# Substitutions in an antibody Fv against a Flavobacterium HTH-like protein

A glycine just past the end of a target helix has no side chain to offer, and the antibody meets it through a hydrogen bond to its backbone. The target is an HTH-like domain-containing protein from Flavobacterium, and the site spans both helices and loops. All structures and binding outcomes here are computed, and none comes from an experiment.

Target sequence: MSIAELGVILSDMYNNSPKEDAALMIRLFGIRYAAEIKKDNYSNEEIMKASGISNLYLNELSKGLKLSEYVSPKQL

Starting Fv: VH: QVQLQQSGPRLVRPSQTLSLTCAISGDSIYTLRFLWSWIRQSPSRGLEWLGRTLSPPTWRNDYAVSVKSRITVNPDTSRNQFTLQLNSVTPEDTALYYCARYDNNVDKFDIWGQGTLVTVSS VL: QSALTQPASVSGSPGQSITISCTGTSSDVRNIDGVSWYQQHPDKAPKVLLYEVSKRASGVSSRFSGSKSGNTASLTISGLQAEDQADYHCSSPLDHRHVVFGGGTKLTVL

The predicted pose of the binder on its target:
């Protein structure tokens, strides 16, 4: 999966969320797409830039990537 | 080089709709990173962020609470421009209006239009 | 409603350093780490000086520096020059969909 495709997915999850869920959606993205991100060795900064999301939320992506080692997202 | 060029009337009567256009050259309005914004300035209120359109595919608009009942920001990808419509204007809407590009990744307004002074008066 | 508070005016003499503050006054100003600073001369559009607290925009002199402490960001201008006489504005994200400006600070060089 390309970085541009990952960027669109993250952008949609973040921008379509209620205010109170925005940071949580970035974390969920990190959990769900950790394998794709690691496989192609994308940096967190590159992903945030491709999504157009503020670097203020960079740590939320990091938390999601760390959590992916411990949790799985719900099936549908 | 990226430039923002504003156009629109300088005088609007009370209760009418203020309508301004911002044309983008040297960049595409179709981007995830940049958010296309309207800001106004008056001596009494300083710089006031009014709203923006989001990048495709969502094109969701975000507006300041103070104006959200009256404001619309519309993208036009075919002309590479975006517009401001502010309904039911009063003399308190007299201001210098700017369009600006916001780099949402690093949180800065890096490119500004030349400004349009709009007077709301009978 | 959340706001950014700036002093209305500051002044200094050529060669001195001055500091302009920008304080987030509401829980809705999530993180002052996104603060940016703009210089505006009369009859001109604002021009970005700093972003992300302390990063200088391209072509901006190292006389302009930024810092933060708690919920207050600061712009420092060292070696004050006559052309630094202008209005200075801070801005910060309010939330994931909204941005806010401070009230602006008029700098006078005496």
């Amino acid at each position: 999966m390309s970085i541009a495709e990952l960027g669109v997915i993250l952008s949609d999850m973040y921008n379509n969320s209620p205010k109170e869920d925005a940071a949580l959606m970035i974390r969920l993205f990190g959990i769900r797409y950790a394998a794709e991100i690691k496989k192609d060795n994308y940096s967190n900064e590159e992903i945030m830039k491709a999504s157009g999301i503020s670097n203020l939320y960079l740590n939320e992506l990091s938390k999601g990537l760390k959590l992916s080692e411990y949790v799985s997202p719900k099936q549908l | 080089q990226v430039q923002l060029q504003q156009s629109g009337p300088r005088l609007v009567r009370p209760s009418q709709t203020l309508s301004l256009t911002c044309a983008i050259s040297g960049d595409s309005i179709y981007t995830l990173r940049f958010l296309w914004s309207w800001i106004r300035q008056s001596p009494s209120r300083g710089l006031e962020w009014l709203g923006r359109t989001l990048s495709p595919p969502t094109w969701r608009n975000d507006y300041a609470v103070s104006v959200k009942s009256r404001i619309t920001v519309n993208p036009d990808t075919s002309r590479n421009q975006f517009t401001l419509q502010l309904n039911s204007v009063t003399p308190e809407d007299t201001a210098l209006y700017y369009c600006a590009r916001y780099d949402n990744n690093v949180d800065k307004f890096d490119i500004w239009g030349q400004g349009t002074l709009v007077t709301v008066s009978s | 409603q959340s706001a950014l508070t700036q002093p209305a005016s500051v002044s200094g003499s050529p060669g001195q350093s001055i500091t302009i503050s920008c304080t987030g006054t509401s829980s809705d100003v999530r993180n002052i780490d996104g603060v940016s600073w703009y210089q505006q001369h009369p009859d001109k559009a604002p021009k970005v000086l700093l972003y992300e607290v302390s990063k200088r925009a391209s072509g901006v002199s190292s006389r302009f520096s930024g810092s933060k402490s708690g919920n207050t960001a600061s712009l420092t201008i060292s070696g004050l020059q006559a052309e630094d006489q202008a209005d200075y504005h801070c801005s910060s994200p309010l939330d994931h969909r909204h941005v806010v400006f401070g009230g602006g600070t008029k700098l006078t060089v005496l």

Numbering runs sequentially along each chain and follows no antibody scheme. Each mutant is made from the working design, the best so far, and compared with it.

## 1. Heavy-chain L32Y

Heavy-chain L32, in CDR-H1, rests against target V8 and S11. With tyrosine in its place, predicted affinity is lower. The mutant cannot be placed reliably on the target, so its contacts are unknown; the ring may be too bulky for this helical surface.

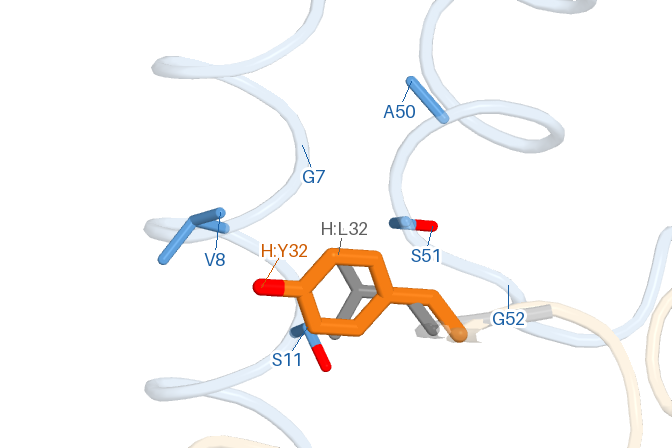
Heavy-chain L32Y near target V8, S11 and S51, with the old side chain gray, the new one orange and target residues blue. Throughout, dashed lines are the polar contacts of just the one model drawn; the discussion ignores those that don't recur across predictions.

## 2. Heavy-chain N104L

Heavy-chain N104, in CDR-H3, hydrogen-bonds to the backbone of target G52, and its own backbone pairs with that of target S54. The leucine mutant is expected to be a much weaker binder. No dependable pose emerges, but leucine is similar in size and lacks the amide, which suggests that the side-chain hydrogen bond matters.

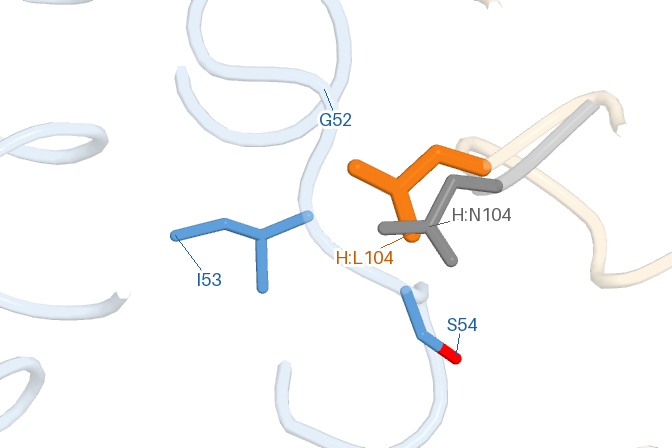
Heavy-chain N104L laid onto the earlier design's pose, beside target G52, I53 and S54.

## 3. Heavy-chain P57A and V106I, light-chain D95P

Heavy-chain P57 (CDR-H2) grazes target D12, and heavy-chain V106 (CDR-H3) grazes target N55. Light-chain D95 (CDR-L3) lies against target K19 and forms a salt bridge with it.

Predicted affinity is far lower, and the binding geometry is uncertain. Losing the charge pair could contribute, as could removing a proline from one loop and adding one to another, but the effects cannot be separated.

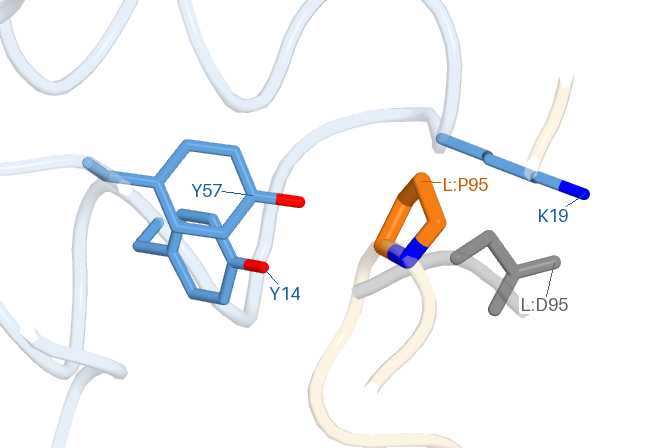
Light-chain D95P with target Y14, K19 and Y57.

## 4. Heavy-chain R33L, light-chain D95I and R97K

Heavy-chain R33 (CDR-H1) sits near the like charge of target K49. In CDR-L3, light-chain D95 pairs with target K19, while light-chain R97 hydrogen-bonds to the backbone of target N15 and S17.

This combination is expected to be a much weaker binder, and it has no trustworthy pose. Any relief of charge repulsion seems to be outweighed, perhaps by loss of the salt bridge, though no single substitution can be blamed.

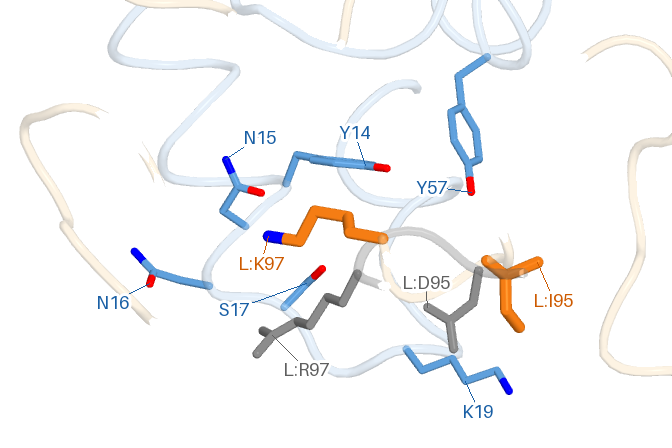
Light-chain R97K and D95I laid onto the earlier design's pose, near target N15, S17 and K19.

## 5. Light-chain P93L

Light-chain P93, in CDR-L3, makes nonpolar contact with target L56. Leucine here lowers predicted affinity. The complex is too uncertain to read, but proline's compact ring may hold the loop in a shape that leucine does not support.

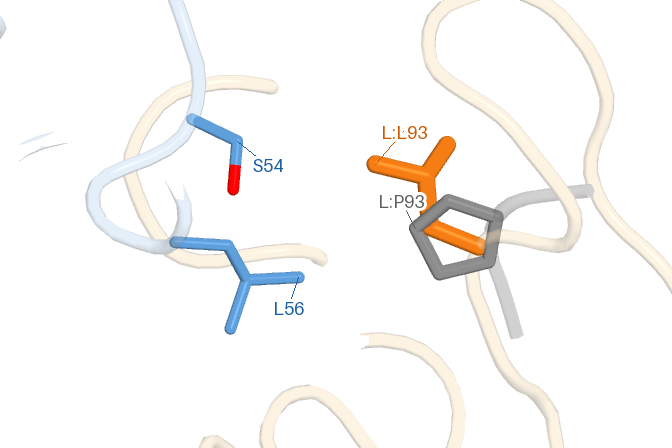
Light-chain P93L beside target S54 and L56.

## 6. Light-chain R97K

Light-chain R97, which bonds to the backbone of target N15 and S17, now becomes lysine with no accompanying change. Predicted affinity is higher, and R97K enters the working design.

The lysine keeps the positive charge but has no persistent target contact in this model, so the contacts do not explain the gain. The result does suggest that mutant 4 suffers from its other substitutions or from the combination.

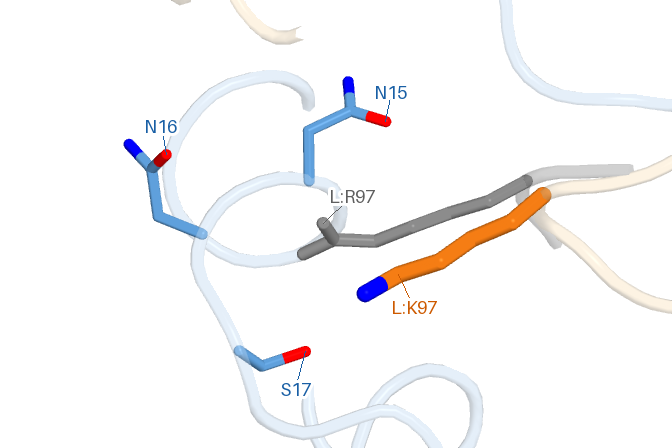
Light-chain R97K beside target N15, N16 and S17.

## 7. Heavy-chain N105Q, light-chain R30K

Heavy-chain N105 (CDR-H3) leans on target K49 and hydrogen-bonds to target N55 and the backbone of target I53. It also pairs backbone to backbone with N55. Light-chain R30 (CDR-L1), initially bonded to target Y57, has no stable contact in the working design.

The mutant is expected to be a stronger binder, and both substitutions are kept. Heavy-chain Q105 retains only the K49 contact and the backbone pairing, while light-chain K30 stays unengaged. Light-chain H96 gains hydrogen bonds to target S17 and to the backbone of target Y14 and S17, and heavy-chain R33 no longer crowds the charge of K49. These shifts may outweigh the loss of the light-chain D95 salt bridge and of the backbone bond between heavy-chain N104 and target S54. Neither substitution can be credited alone.

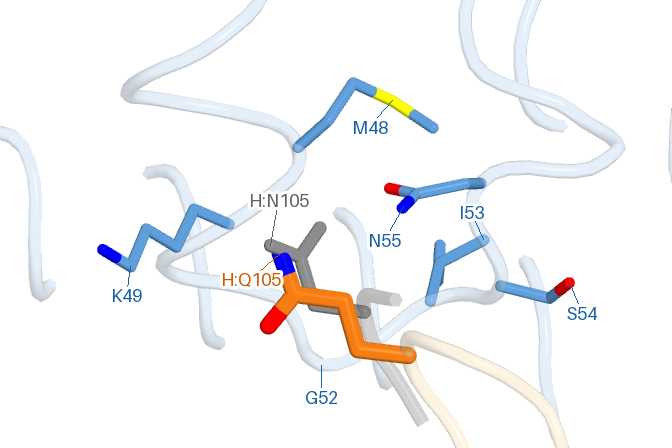
Heavy-chain N105Q with target K49, I53 and N55.

## 8. Light-chain G34Y

Light-chain G34, in CDR-L1, only brushes target L56. With tyrosine, predicted affinity is much lower. No reliable pose results; there is plausibly too little room for a ring, or the loop needs glycine's backbone freedom.

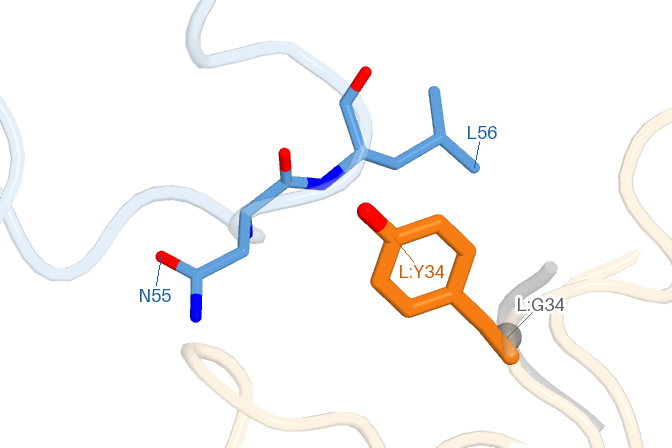
Light-chain G34Y near target N55 and L56.

## 9. Heavy-chain V106T

Heavy-chain V106, in marginal contact with target N55, becomes the similarly shaped but polar threonine. A weaker binder is expected. The threonine holds no lasting target contact, and heavy-chain Q105 leaves target K49 for a hydrogen bond to the backbone of target M48. Valine may help position CDR-H3.

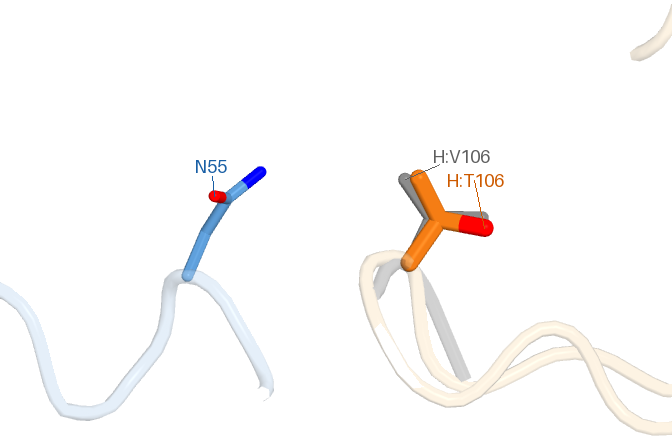
Heavy-chain V106T beside target N55.

## 10. Heavy-chain R33T and D107E

Heavy-chain R33 now skims target G52, and heavy-chain D107 (CDR-H3) hydrogen-bonds to target S54. Predicted affinity is far lower for the double substitution.

Heavy-chain T33 still skims G52, while heavy-chain E107 keeps the hydrogen bond and presses against target S54 and L56. Heavy-chain Q105 also gains a bond to the target M48 backbone. These added contacts do not account for the drop, and either substitution could be responsible.

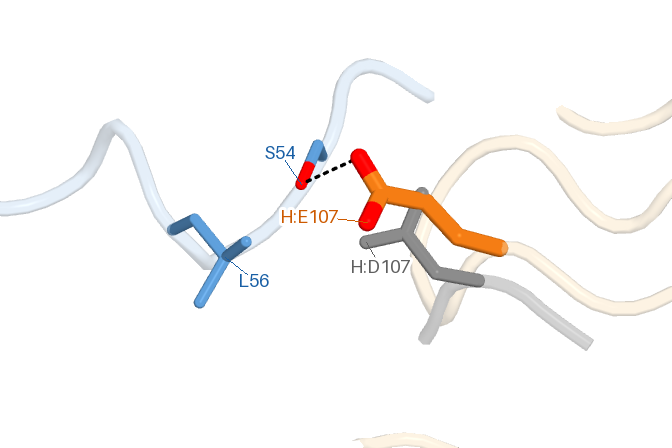
Heavy-chain D107E with target S54 and L56.

## 11. Light-chain D95Y and K97L

In the working design, light-chain D95 lies against target K19, and light-chain K97 bonds to the target S17 backbone and touches target P18. The mutant is expected to be a far weaker binder. Its placement is unresolved, but two largely hydrophobic side chains probably suit this polar loop less well than the charged ones do.

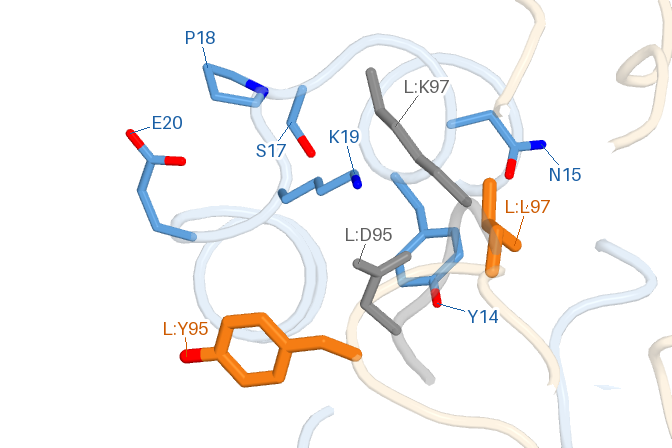
Light-chain K97L and D95Y near target S17, P18 and K19.

## 12. Heavy-chain N104D

Heavy-chain N104, still bonded to the target G52 backbone, becomes aspartate. Predicted affinity is much lower, with no credible pose to inspect. Aspartate keeps the shape of asparagine but cannot donate a side-chain hydrogen bond to a backbone carbonyl. Together with N104L, this points to a need for a donor, although the new charge may also hurt.

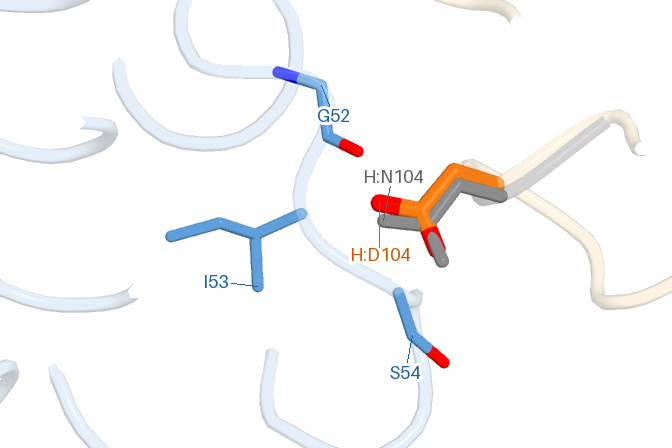
Heavy-chain N104D laid onto the earlier design's pose, beside target G52, I53 and S54.

## 13. Light-chain D33S

Light-chain D33, in CDR-L1, makes glancing contact with target L56. The serine mutant is expected to be a weaker binder. The glancing contact persists, while heavy-chain Q105 again trades target K49 for the target M48 backbone. The local contact offers no explanation, so the effect may be indirect.

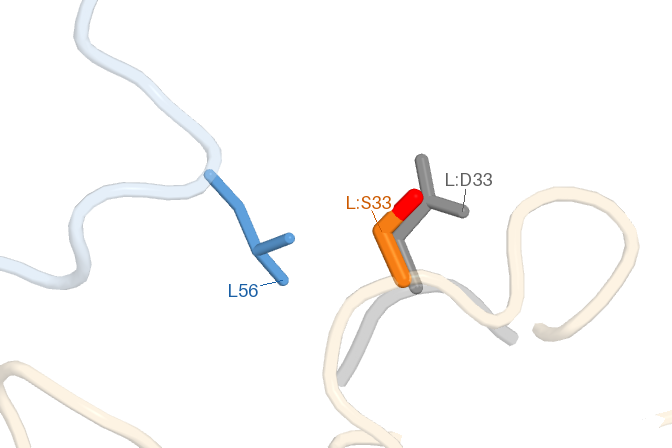
Light-chain D33S beside target L56.

## 14. Heavy-chain L32I, P56Y and R60T

Heavy-chain L32 sits against target V8, S11 and S51. In CDR-H2, heavy-chain P56 has no regular partner, and heavy-chain R60 bonds to the target N15 backbone. Predicted affinity is higher, and all three substitutions carry forward.

On the heavy chain, I32 keeps the leucine's contacts, Y56 reaches target V8, and T60 gives up the hydrogen bond, only brushing target N15 and N16. Heavy-chain P57 now meets target S11, heavy-chain T58 hydrogen-bonds to target D12, and light-chain N31 contacts target L56. Broader coverage of the helix by CDR-H2 is a likely reason for the gain, though each substitution's share is unknown.

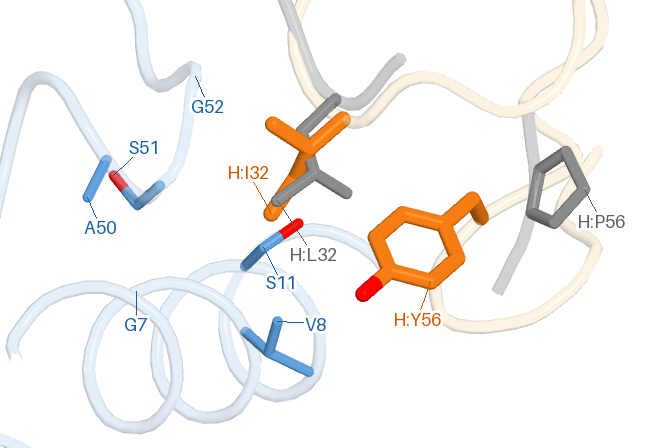
Heavy-chain L32I and P56Y with target V8, S11 and S51.

## 15. Heavy-chain W59I

Heavy-chain W59, in CDR-H2, has no consistent contact with the target. With isoleucine, the design is expected to be a stronger binder, and the substitution is kept. Isoleucine makes no lasting contact either, which leaves the gain unexplained; an effect on loop shape is one possibility.

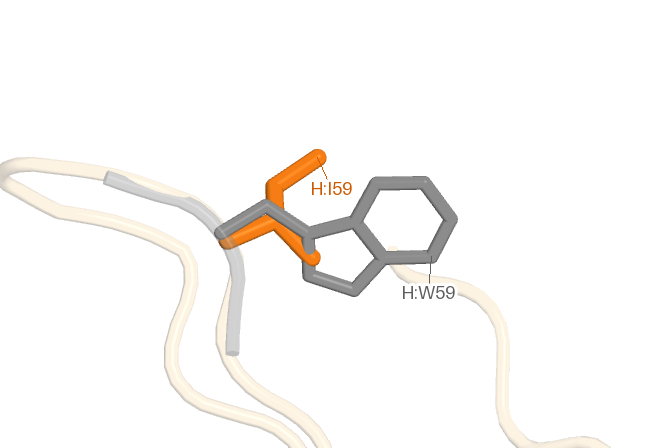
Heavy-chain W59I, with no target residue close enough to be drawn.

## 16. Heavy-chain L54Y

Heavy-chain L54, in CDR-H2, rests on target N15. Tyrosine makes predicted affinity much lower. It keeps that contact and even adds a hydrogen bond to N15, while heavy-chain Q105 moves from target K49 to the target M48 backbone. The larger ring may shift how the Fv sits, at a cost that the new bonds do not repay.

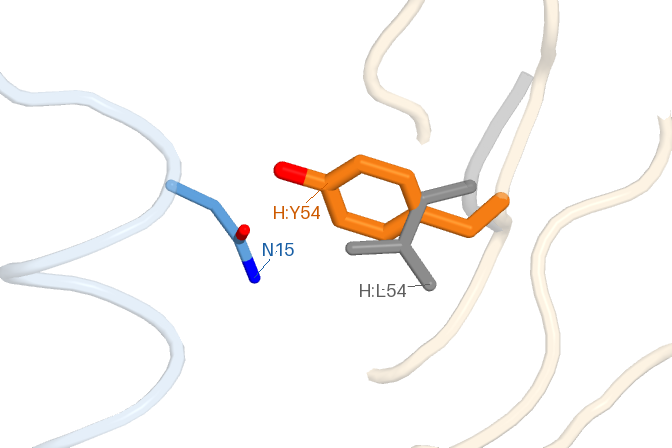
Heavy-chain L54Y beside target N15.

## 17. Heavy-chain I32E and N104Q, light-chain D95E

Heavy-chain I32 covers target V8, S11 and S51, heavy-chain N104 bonds to the target G52 backbone, and light-chain D95 touches target K19. The mutant is expected to be a far weaker binder, and its pose is undetermined. A charge beside nonpolar V8 and an overlong amide at G52 are both plausible causes, but none of the three substitutions is isolated.

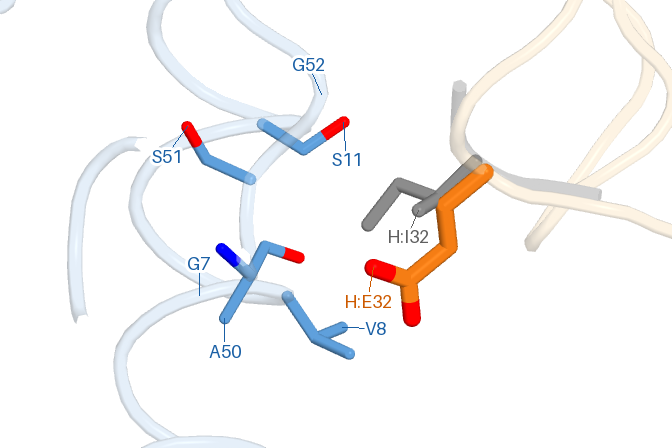
Heavy-chain I32E laid onto the earlier design's pose, near target V8, S11 and S51.

## The resulting design

The best design overall is mutant 15, which carries heavy-chain L32I, P56Y, W59I, R60T and N105Q with light-chain R30K and R97K. Its predicted affinity is far higher than that of the starting Fv, and its interface is modelled with confidence.

Final Fv: VH: QVQLQQSGPRLVRPSQTLSLTCAISGDSIYTIRFLWSWIRQSPSRGLEWLGRTLSYPTITNDYAVSVKSRITVNPDTSRNQFTLQLNSVTPEDTALYYCARYDNQVDKFDIWGQGTLVTVSS VL: QSALTQPASVSGSPGQSITISCTGTSSDVKNIDGVSWYQQHPDKAPKVLLYEVSKRASGVSSRFSGSKSGNTASLTISGLQAEDQADYHCSSPLDHKHVVFGGGTKLTVL

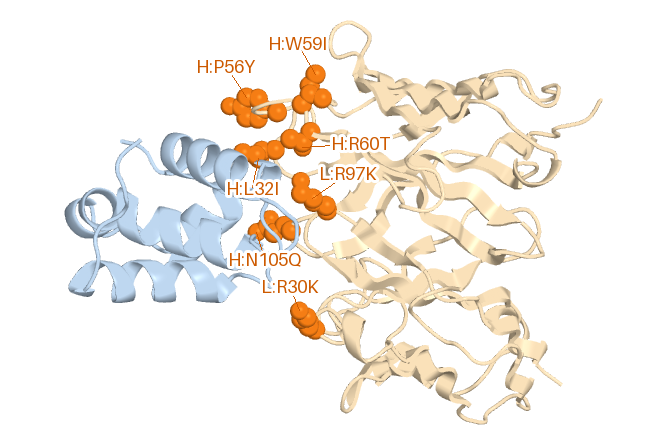
The whole final complex, with the target pale blue, the binder pale orange and side chains that differ from the start as orange spheres.

## What the predictions favor

At the target loop from G52 to N55, the predictions favor closely fitted polar groups. Heavy-chain N104 bonds to the G52 backbone, and neither leucine nor aspartate can stand in for it. Heavy-chain Q105 pairs with the N55 backbone and leans on target K49, heavy-chain D107 bonds to S54, and light-chain E52, never varied, bonds to N55.

Along the target helix from V8 to N15, they favor medium-sized aliphatic side chains at heavy-chain 32 and 54. The preferred design also sets heavy-chain Y56 and P57 against V8 and bonds heavy-chain T58 to D12.

Around target Y14 to K19, they favor a polar CDR-L3. Light-chain H96 combines ring contacts with hydrogen bonds, light-chain K97 reaches the target backbone, and light-chain D95 lies against K19. Every mutant that replaces this aspartate has much lower predicted affinity, though always alongside other substitutions.

The predictions disfavor tyrosine at heavy-chain 32 and 54 or light-chain 34, as well as light-chain P93L, light-chain D33S and heavy-chain V106T. Residues with little or no target contact can move predicted affinity either way, and an extra hydrogen bond is not enough to expect a stronger binder.